The target is a bacterial YgjP-like metallopeptidase domain-containing protein.

Target sequence, possibly a single domain: MQVVINQDEPLVFQQGQFRLIKDEIKNAPEHFKAFYKTKLQKKLQSRLKQYQSKMKEQPSEIRVMELQNRWGSCTSKGVINFHWKCAMLPLSVLDYVIVHELAHLENKNHSPVFWRTVEKVMPNYEEAKTWLKFNGAGMSL

Starting nanobody, numbered sequentially along the chain: EVQLVESGGGLVQAGESLRLSCAASGSLSRIIIMGWYRQPPGKQREGVAAIDIEDMTVYAESVKGRFAISKANAKNTVYLQMNSLRPEDTAVYYCKVYTLAPDYWGQGTQVTVSS

A model of the two together, with the target as the first chain:
């Protein structure tokens, strides 16, 4: 008899694949959140590769999870995290969040070099940045 | 600021039906998902059903086949048709509207199903 250990974890992108990492079992309602994590995973799978190929640095891991007041984050070890609510963004805005976090692999600060990296990959990024300013209700990047 | 007005709760006998509605109004940002949650007596609040802007639906396993969620986009209104009600469906039912941030909760409406 095999015992299934029920763990509610974020979706993790490793070696070109997403897998579920369960770390949110105590959040209710769990089934709705899991649905939207999966929806975001599908969006990321179709959209991430095109921007990754344009970057000098590559992420070590990509996760879909609950974040505290952030749309995304990038750790010093190259782990990029996306808030599961990114599934609700217009696709052009989701693309901007993707490019923004990928650009942090090369530059951790929002310096002129950082923004030149973003603009080189996504020349129209200002539209999405403005959209988040007015519609993102104080969540940061 | 978004205001949610819930209606349709009440007391019914097992096997009967109720229809809940929740209308969202106010300074509406983009509403992405509308849904229903419930809190049974002495238990944690749990999800019941949700519908997104692409009309994708999700249901709690305990209500599949008995409950149906729908929406009227022109009215920013979500409905929950509850059929074949059981005593274990007794709960305070809450409307939840997901925007990017924040999410909004209704005040709740009591549904009581007697044997």
């Amino acid at each position: 008899m095999q015992v299934v250990i029920n763990q509610d974890e974020p979706l993790v992108f490793q070696q070109g694949q997403f897998r579920l990492i369960k770390d949110e079992i105590k959040n209710a309602p769990e089934h709705f959140k899991a649905f939207y994590k999966t929806k975001l995973q599908k969006k990321l799978q179709s959209r991430l590769k095109q921007y990754q190929s344009k970057m000098k640095e590559q992420p070590s891991e990509i996760r879909v999870m609950e974040l505290q007041n952030r749309w995304g984050s990038c750790t010093s070890k190259g782990v990029i995290n996306f808030h599961w609510k990114c599934a609700m963004l217009p696709l052009s805005v989701l693309d901007y969040v993707i490019v923004h976090e990928l650009a942090h692999l090369e530059n951790k600060n929002h310096s002129p070099v950082f923004w030149r990296t973003v603009e080189k990959v996504m020349p129209n990024y200002e539209e999405a940045k403005t959209w988040l300013k007015f519609n993102g209700a104080g969540m940061s990047l | 600021e978004v205001q949610l007005v819930e209606s349709g709760g009440g007391l019914v006998q097992a096997g009967e039906s109720l229809r809940l509605s929740c209308a969202a109004s106010g300074s509406l940002s983009r509403i992405i998902i509308m849904g229903w949650y419930r809190q049974p007596p002495g238990k944690q609040r749990e999800g019941v059903a949700a519908i997104d802007i692409e009309d994708m639906t999700v249901y709690a396993e305990s209500v599949k086949g008995r409950f149906a969620i729908s929406k009227a986009n022109a009215k920013n209104t979500v409905y929950l048709q509850m059929n074949s009600l059981r005593p274990e469906d007794t709960a305070v039912y809450y409307c939840k509207v997901y925007t990017l941030a924040p999410d909004y909760w209704g005040q709740g409406t009591q549904v009581t199903v007697s044997s």

All structures and binding effects described here are computed predictions, not measurements.

## Round 1: positions 33, 50 and 58

Given p.Ile33Phe, p.Ala50Phe and p.Val58Met, predicted binding to the target stays about level. In the binder's CDR1 loop, Phe33 trades isoleucine's contact with target Tyr36 for Pro29 and Phe32. In CDR2, Phe50 and Met58 still meet target Phe32 and both reach Ala28, with the first adding Pro29 and the second His31.

The pose shifts, so the larger side chains seem to rearrange the packing without improving it. The starting design remains the current lead.

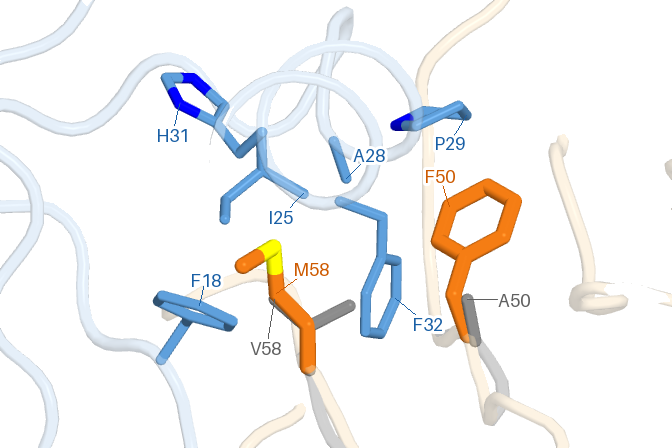
Binder mutations p.Val58Met and p.Ala50Phe, with old side chains in gray, new ones in orange and target residues, including Ala28, Pro29, His31 and Phe32, in blue. Only one of the repeated predictions is pictured each time, with dashes for its possible hydrogen bonds; the discussion ignores those that don't recur across predictions.

## Round 2: positions 52, 53 and 56

The p.Asp52Asn, p.Ile53Leu and p.Met56Arg variant is predicted to engage the target more strongly than the current lead does. Binder Asp52 only grazes target Tyr36, whereas Asn52 hydrogen-bonds to it and rests against Phe32. Leu53 brushes target Tyr36 where isoleucine has no steady partner, and position 56 moves from target Phe35 to Phe32.

The binder also resettles, and its Glu54 loses a salt bridge to target Lys39. The new hydrogen bond may help, but no single mutation can be credited. All three carry forward.

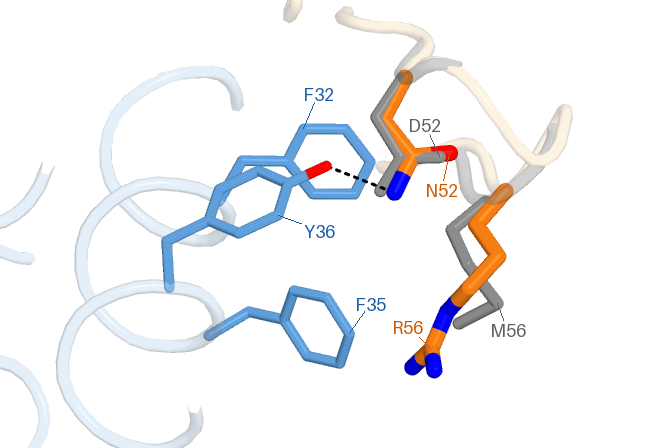
Mutations p.Asp52Asn and p.Met56Arg beside target Phe32, Phe35 and Tyr36.

## Round 3: position 103

With p.Asp103Trp, predicted engagement fades sharply. In the current lead, this CDR3 aspartate forms a salt bridge with target Lys85, although it also lies near the negatively charged target Glu66. The variant cannot be placed reliably on the target. Tryptophan removes both attraction and repulsion while adding bulk, so the salt bridge probably outweighs the repulsion, or the ring does not fit. Asp103 stays.

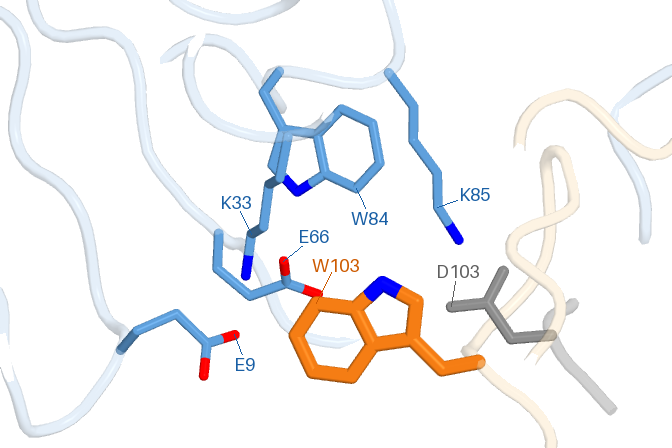
Mutation p.Asp103Trp near target Glu66, Trp84 and Lys85.

## Round 4: positions 52 and 56

Under p.Asn52Asp and p.Arg56Ser, computed binding is far better. The restored Asp52 keeps the hydrogen bond to target Tyr36 and packs against Tyr36 and Met88 instead of Phe32. Ser56 exchanges arginine's contact with target Phe32 for Phe35 and hydrogen-bonds to Lys39.

As the pose shifts, binder Arg30, Ile33 and framework Tyr37 gain target Trp131, Trp84 and Phe32, respectively, while some other packing is lost. An acid and a small hydroxyl group plausibly suit the surroundings of target Lys39 better than an amide and a long cation. Both mutations enter the current lead.

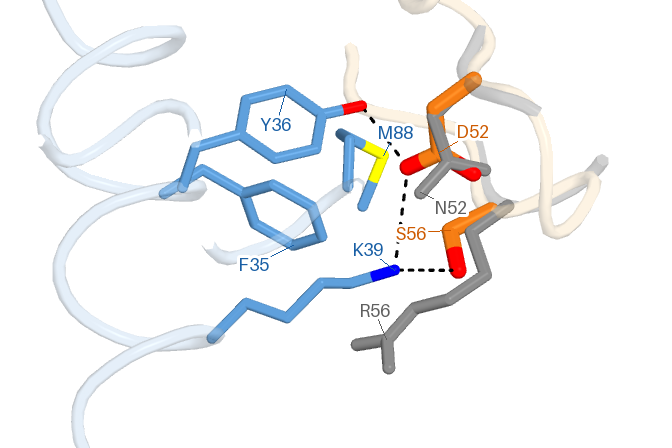
Mutations p.Asn52Asp and p.Arg56Ser with target Phe35, Tyr36, Lys39 and Met88.

## Round 5: position 52

In the model, the p.Asp52Leu variant looks like a far worse binder than the current lead. No trustworthy pose emerges. Leucine is branched much like aspartate and could in principle pack against target Tyr36 and Met88, but its side chain cannot hydrogen-bond to the tyrosine. This suggests that the site needs polarity as well as shape, and Asp52 is kept.

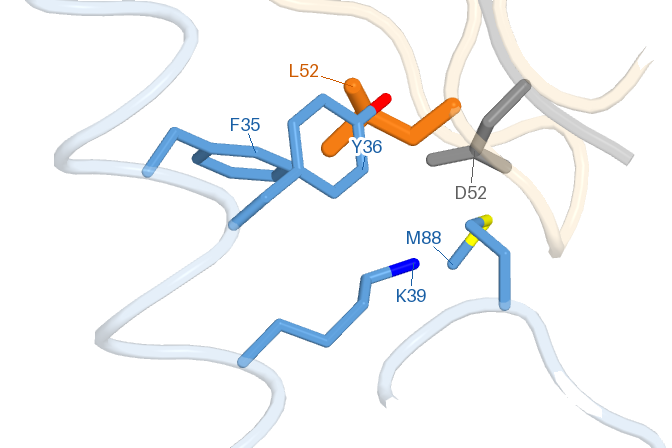
Mutation p.Asp52Leu overlaid on the earlier pose, near target Tyr36, Lys39 and Met88.

## Round 6: positions 33 and 58

Predicted binding, given p.Ile33Phe and p.Val58Leu, drops steeply. In the current lead, Ile33 lies against target Tyr36 and Trp84, and Val58 against target Phe32 and Phe35. Both replacements are still hydrophobic but larger, so they may crowd these aromatic rings. The variant's placement is too uncertain to show that, or to separate the two effects. Neither is adopted.

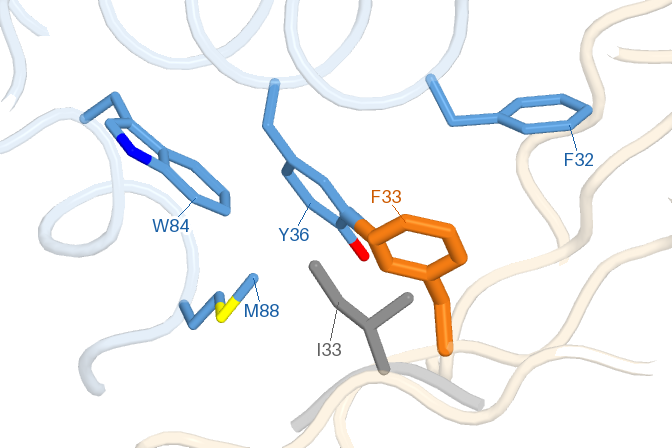
Mutation p.Ile33Phe among target Phe32, Tyr36, Trp84 and Met88.

## Round 7: positions 50, 99 and 100

The p.Ala50Val, p.Thr99Glu and p.Leu100Val variant is expected to engage the target much less strongly than the current lead does. Before mutation, binder Ala50 touches target Phe32, and Leu100 reaches target Trp71, Leu89 and Trp131. Both CDR3 residues, Thr99 and Leu100, make backbone hydrogen bonds to target Lys85.

The variant has no dependable pose. Shorter reach at 100, new charge at 99 or extra bulk at 50 could each be responsible, and all are dropped.

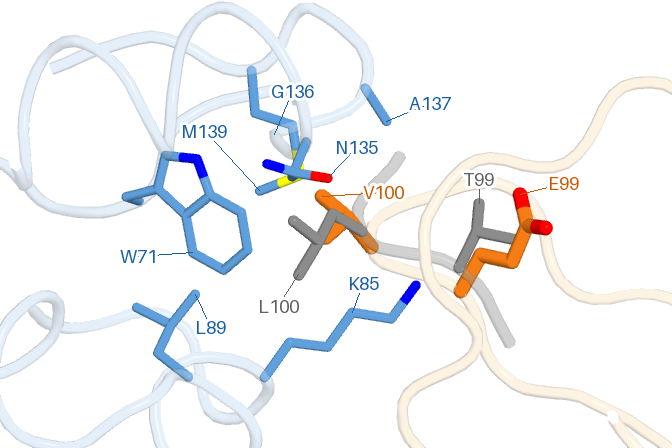
Mutations p.Leu100Val and p.Thr99Glu near target Trp71, Lys85 and Leu89.

## Round 8: position 56

The p.Ser56Leu variant's modelled engagement fades greatly. Binder Ser56 sits against target Phe35 and hydrogen-bonds to Lys39, whereas with leucine the complex is poorly defined. A hydrophobic residue might seem a natural partner for a phenyl ring, but losing the hydroxyl and adding bulk apparently cost more than any packing repays. Ser56 remains.

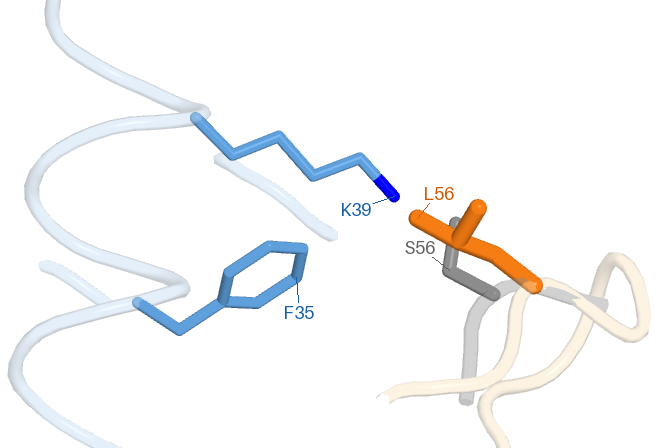
Mutation p.Ser56Leu beside target Phe35 and Lys39.

## Round 9: position 30

Under p.Arg30Ser, predicted binding is far worse. The CDR1 arginine lies against target Trp131, while serine finds no lasting partner. Elsewhere, binder Ser56 loses target Phe35 and binder Leu100 gains target Gly136. Serine may be too short to reach this part of the target, though these modest contact changes do not fully explain so large a loss. Arg30 is retained.

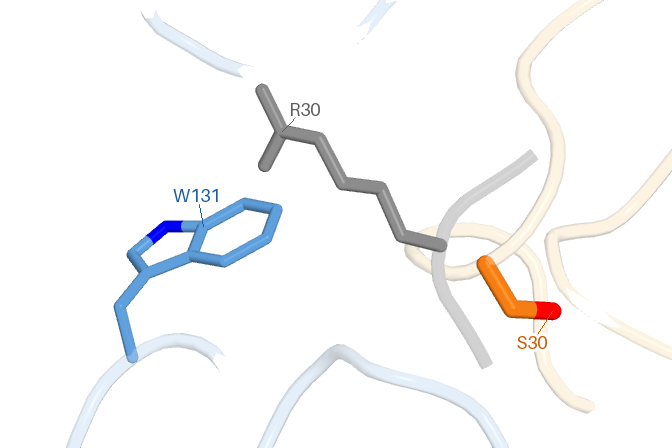
Mutation p.Arg30Ser with target Trp131.

## Round 10: positions 33, 54 and 100

The p.Ile33Arg, p.Glu54Asn and p.Leu100Phe variant looks, by prediction, like a much worse binder than the current lead. It yields no reliable complex, so only the old contacts can guide us.

Arg33 puts a charge where isoleucine meets target Tyr36 and Trp84. Asn54 cannot form the salt bridges that Glu54 now makes with target Lys39 and Lys43. Phe100 enlarges the side chain facing target Trp71, Leu89 and Trp131. This round cannot apportion the loss among them, and the current lead stands.

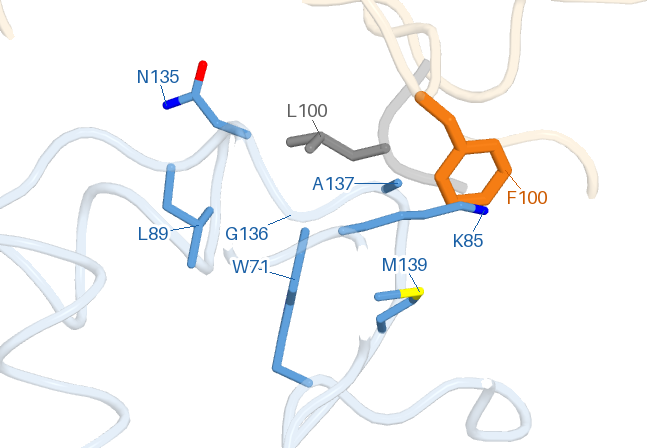
Mutation p.Leu100Phe near target Trp71, Lys85 and Leu89.

## Round 11: position 100

Given p.Leu100Phe alone, predicted binding rises greatly. Phe100 keeps leucine's contacts with target Trp71, Leu89 and Trp131 and its backbone hydrogen bond to Lys85, and adds Met88. The broad ring probably fills this hydrophobic, partly aromatic site more completely, even though binder Arg30 stops packing against target Trp131.

The mutation joins the current lead. The loss in round 10 therefore seems to come from the other mutations or their combination with this one: a group can hide a useful member.

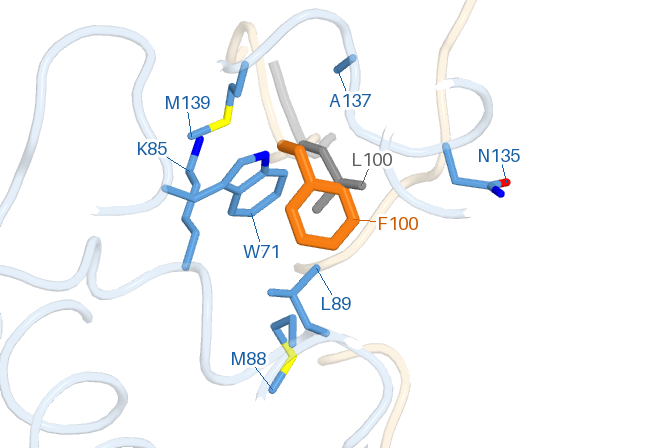
Mutation p.Leu100Phe with target Trp71, Lys85, Met88 and Leu89.

## Round 12: positions 96 and 98

The p.Lys96Arg and p.Tyr98Lys variant is computed to engage the target far less strongly than the current lead does. Beforehand, Lys96 in CDR3 has no steady contact and Tyr98 leans on target Trp84. Afterwards the binder sits differently, with Arg96 hydrogen-bonded to the target backbone at Phe134, and Lys98 to that at Lys133, Phe134 and Gly136.

These new bonds apparently do not compensate for leaving the earlier pose and its aromatic packing. Neither mutation is kept.

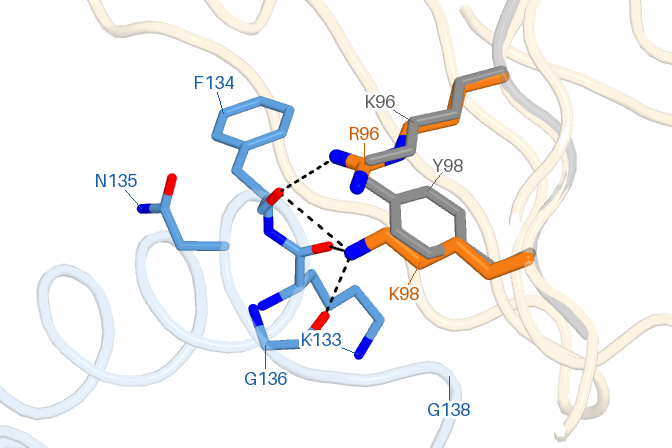
Mutations p.Tyr98Lys and p.Lys96Arg in the new pose, near target Lys133, Phe134 and Gly136.

## Round 13: positions 56, 98 and 100

With p.Ser56Arg, p.Tyr98Ile and p.Phe100Gln, engagement is expected to fade sharply. In a shifted pose, Arg56 touches target Phe18, Phe32 and Phe35 and hydrogen-bonds to Tyr36 instead of Lys39. Ile98 still meets target Trp84. Gln100 retains target Trp71 and the backbone bond to Lys85 but loses Met88, Leu89 and Trp131.

A polar amide in that hydrophobic site is a plausible cause, although it is not tested alone. The current lead is unchanged.

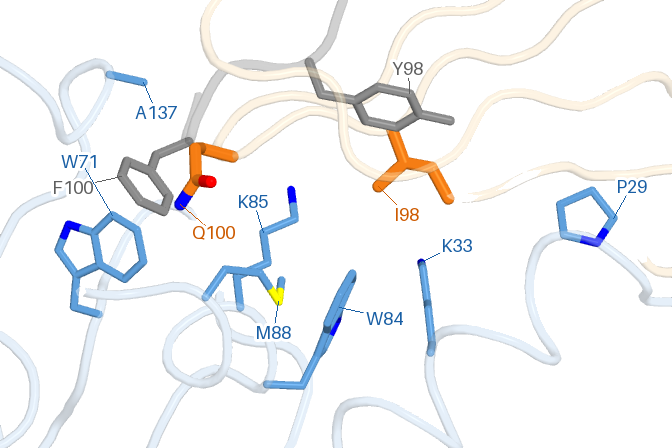
Mutations p.Phe100Gln and p.Tyr98Ile with target Trp71, Trp84, Lys85 and Met88.

## Round 14: positions 30 and 96

Under p.Arg30Tyr and p.Lys96Arg, modelled binding is worse. In the current lead Arg30 hydrogen-bonds to target Asn135, whereas Tyr30 rests on target Trp131. Arg96 gains a salt bridge to target Glu30 where lysine has no partner, but binder Leu53 loses its contact with target Met88.

The lost interactions may be worth more than the new ones, since an exposed salt bridge must compete with water. Both mutations are set aside.

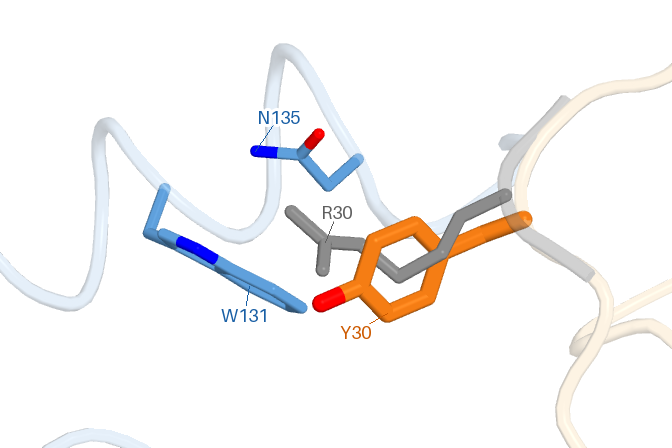
Mutation p.Arg30Tyr beside target Trp131 and Asn135.

## Round 15: position 98

The p.Tyr98Arg variant looks like a far worse binder than the current lead in the prediction. Binder Tyr98 packs against target Trp84, and with arginine no convincing arrangement is found. Arginine can stack on tryptophan, but here a flexible cation near target Lys33 and Lys85 is probably a poor substitute for a neutral ring. Tyr98 stays.

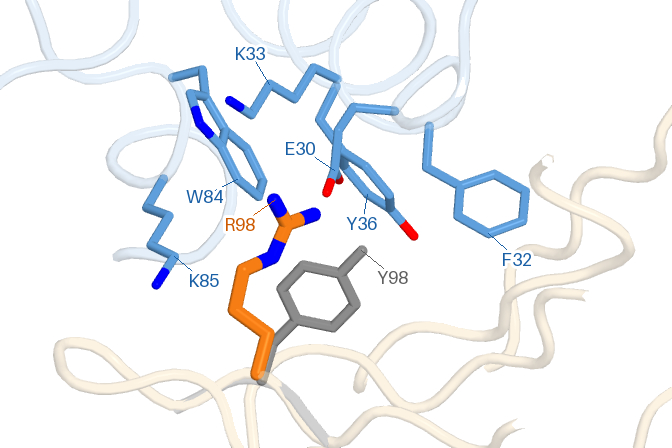
Mutation p.Tyr98Arg overlaid on the earlier pose, near target Lys33, Trp84 and Lys85.

## Round 16: positions 32 and 98

Given p.Ile32Leu and p.Tyr98Arg, computed binding drops steeply. In the current lead, Ile32 in CDR1 lies against target Lys85 and Met88, and Tyr98 against target Trp84; the variant's contacts cannot be assigned. Because p.Tyr98Arg alone causes a large loss, we learn only that Leu32 does not rescue it. Neither carries forward.

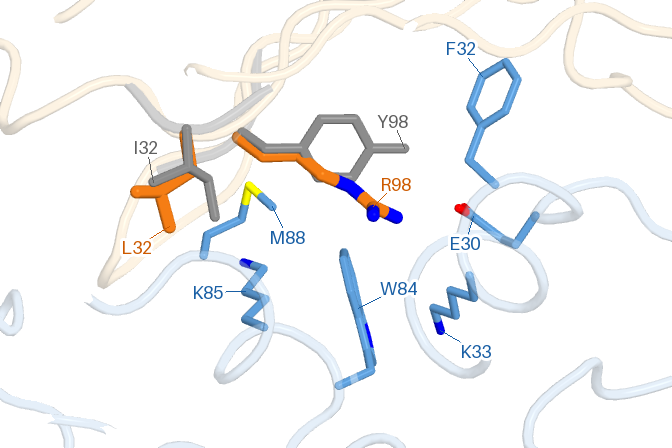
Mutations p.Tyr98Arg and p.Ile32Leu overlaid on the earlier pose, near target Trp84, Lys85 and Met88.

## Round 17: positions 29, 52 and 100

The p.Ser29Thr, p.Asp52His and p.Phe100Ile variant is predicted to engage the target much less strongly than the current lead does. Its pose is unresolved. Binder Ser29 only skims target Ala137, so the other mutations are likelier causes, though neither is isolated.

Histidine removes the carboxylate that hydrogen-bonds to target Tyr36 and, in the current lead, pairs with target Lys39. Isoleucine removes the ring that meets target Trp71, Met88, Leu89 and Trp131. None is adopted.

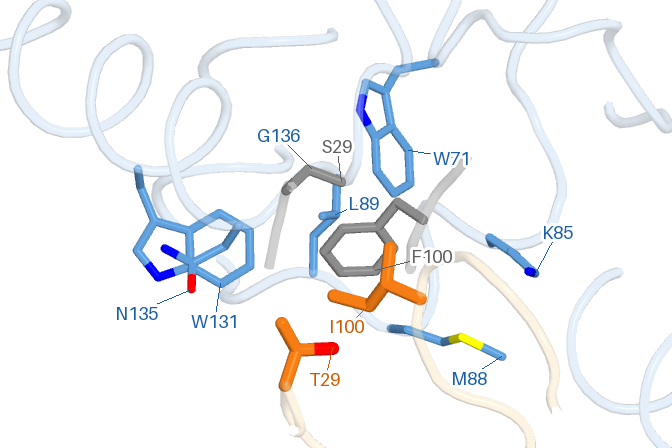
Mutations p.Phe100Ile and p.Ser29Thr with target Trp71, Met88, Leu89 and Trp131.

## What the target wants from a binder

The best design is that of round 11. It differs from the start by p.Ile53Leu, p.Met56Ser and p.Leu100Phe, has a confidently modelled interface and is predicted to bind far better.

Final sequence: EVQLVESGGGLVQAGESLRLSCAASGSLSRIIIMGWYRQPPGKQREGVAAIDLEDSTVYAESVKGRFAISKANAKNTVYLQMNSLRPEDTAVYYCKVYTFAPDYWGQGTQVTVSS

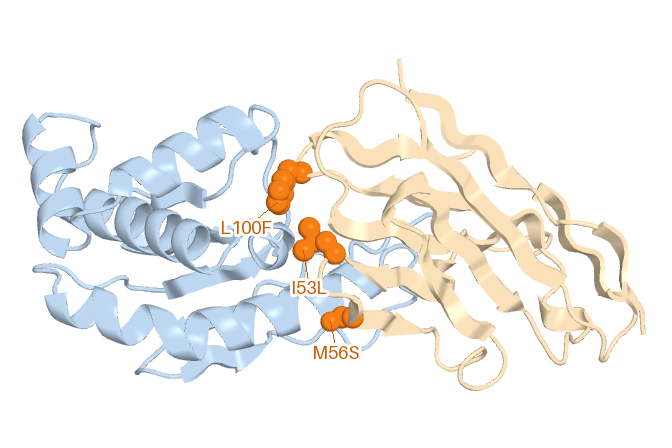
The final complex, with the target pale blue, the binder pale orange and side chains that differ from the start as orange spheres.

In CDR3, the predictions favor phenylalanine at 100 against target Trp71, Met88, Leu89 and Trp131, the only gain traced to a single mutation. They also favor tyrosine at 98 against target Trp84 and aspartate at 103 opposite target Lys85, which binder positions 99 and 100 also hold through backbone hydrogen bonds.

In CDR2, they favor acidic or small polar residues, with Asp52, Glu54 and Ser56 together addressing target Tyr36, Lys39 and Lys43. Leu53 touches target Met88, but its contribution is never isolated. Binder Ile32, Ile33, Tyr37, Ala50 and Val58 supply the surrounding packing, and arginine is preferred at 30, within reach of target Asn135.

The predictions argue against leucine at 52 or 56, positive charge at 98, serine at 30 and tryptophan at 103. With less certainty, because these mutations come only in groups, they also discourage smaller or polar residues at 100 and show no benefit from added bulk at 33, 50 or 58.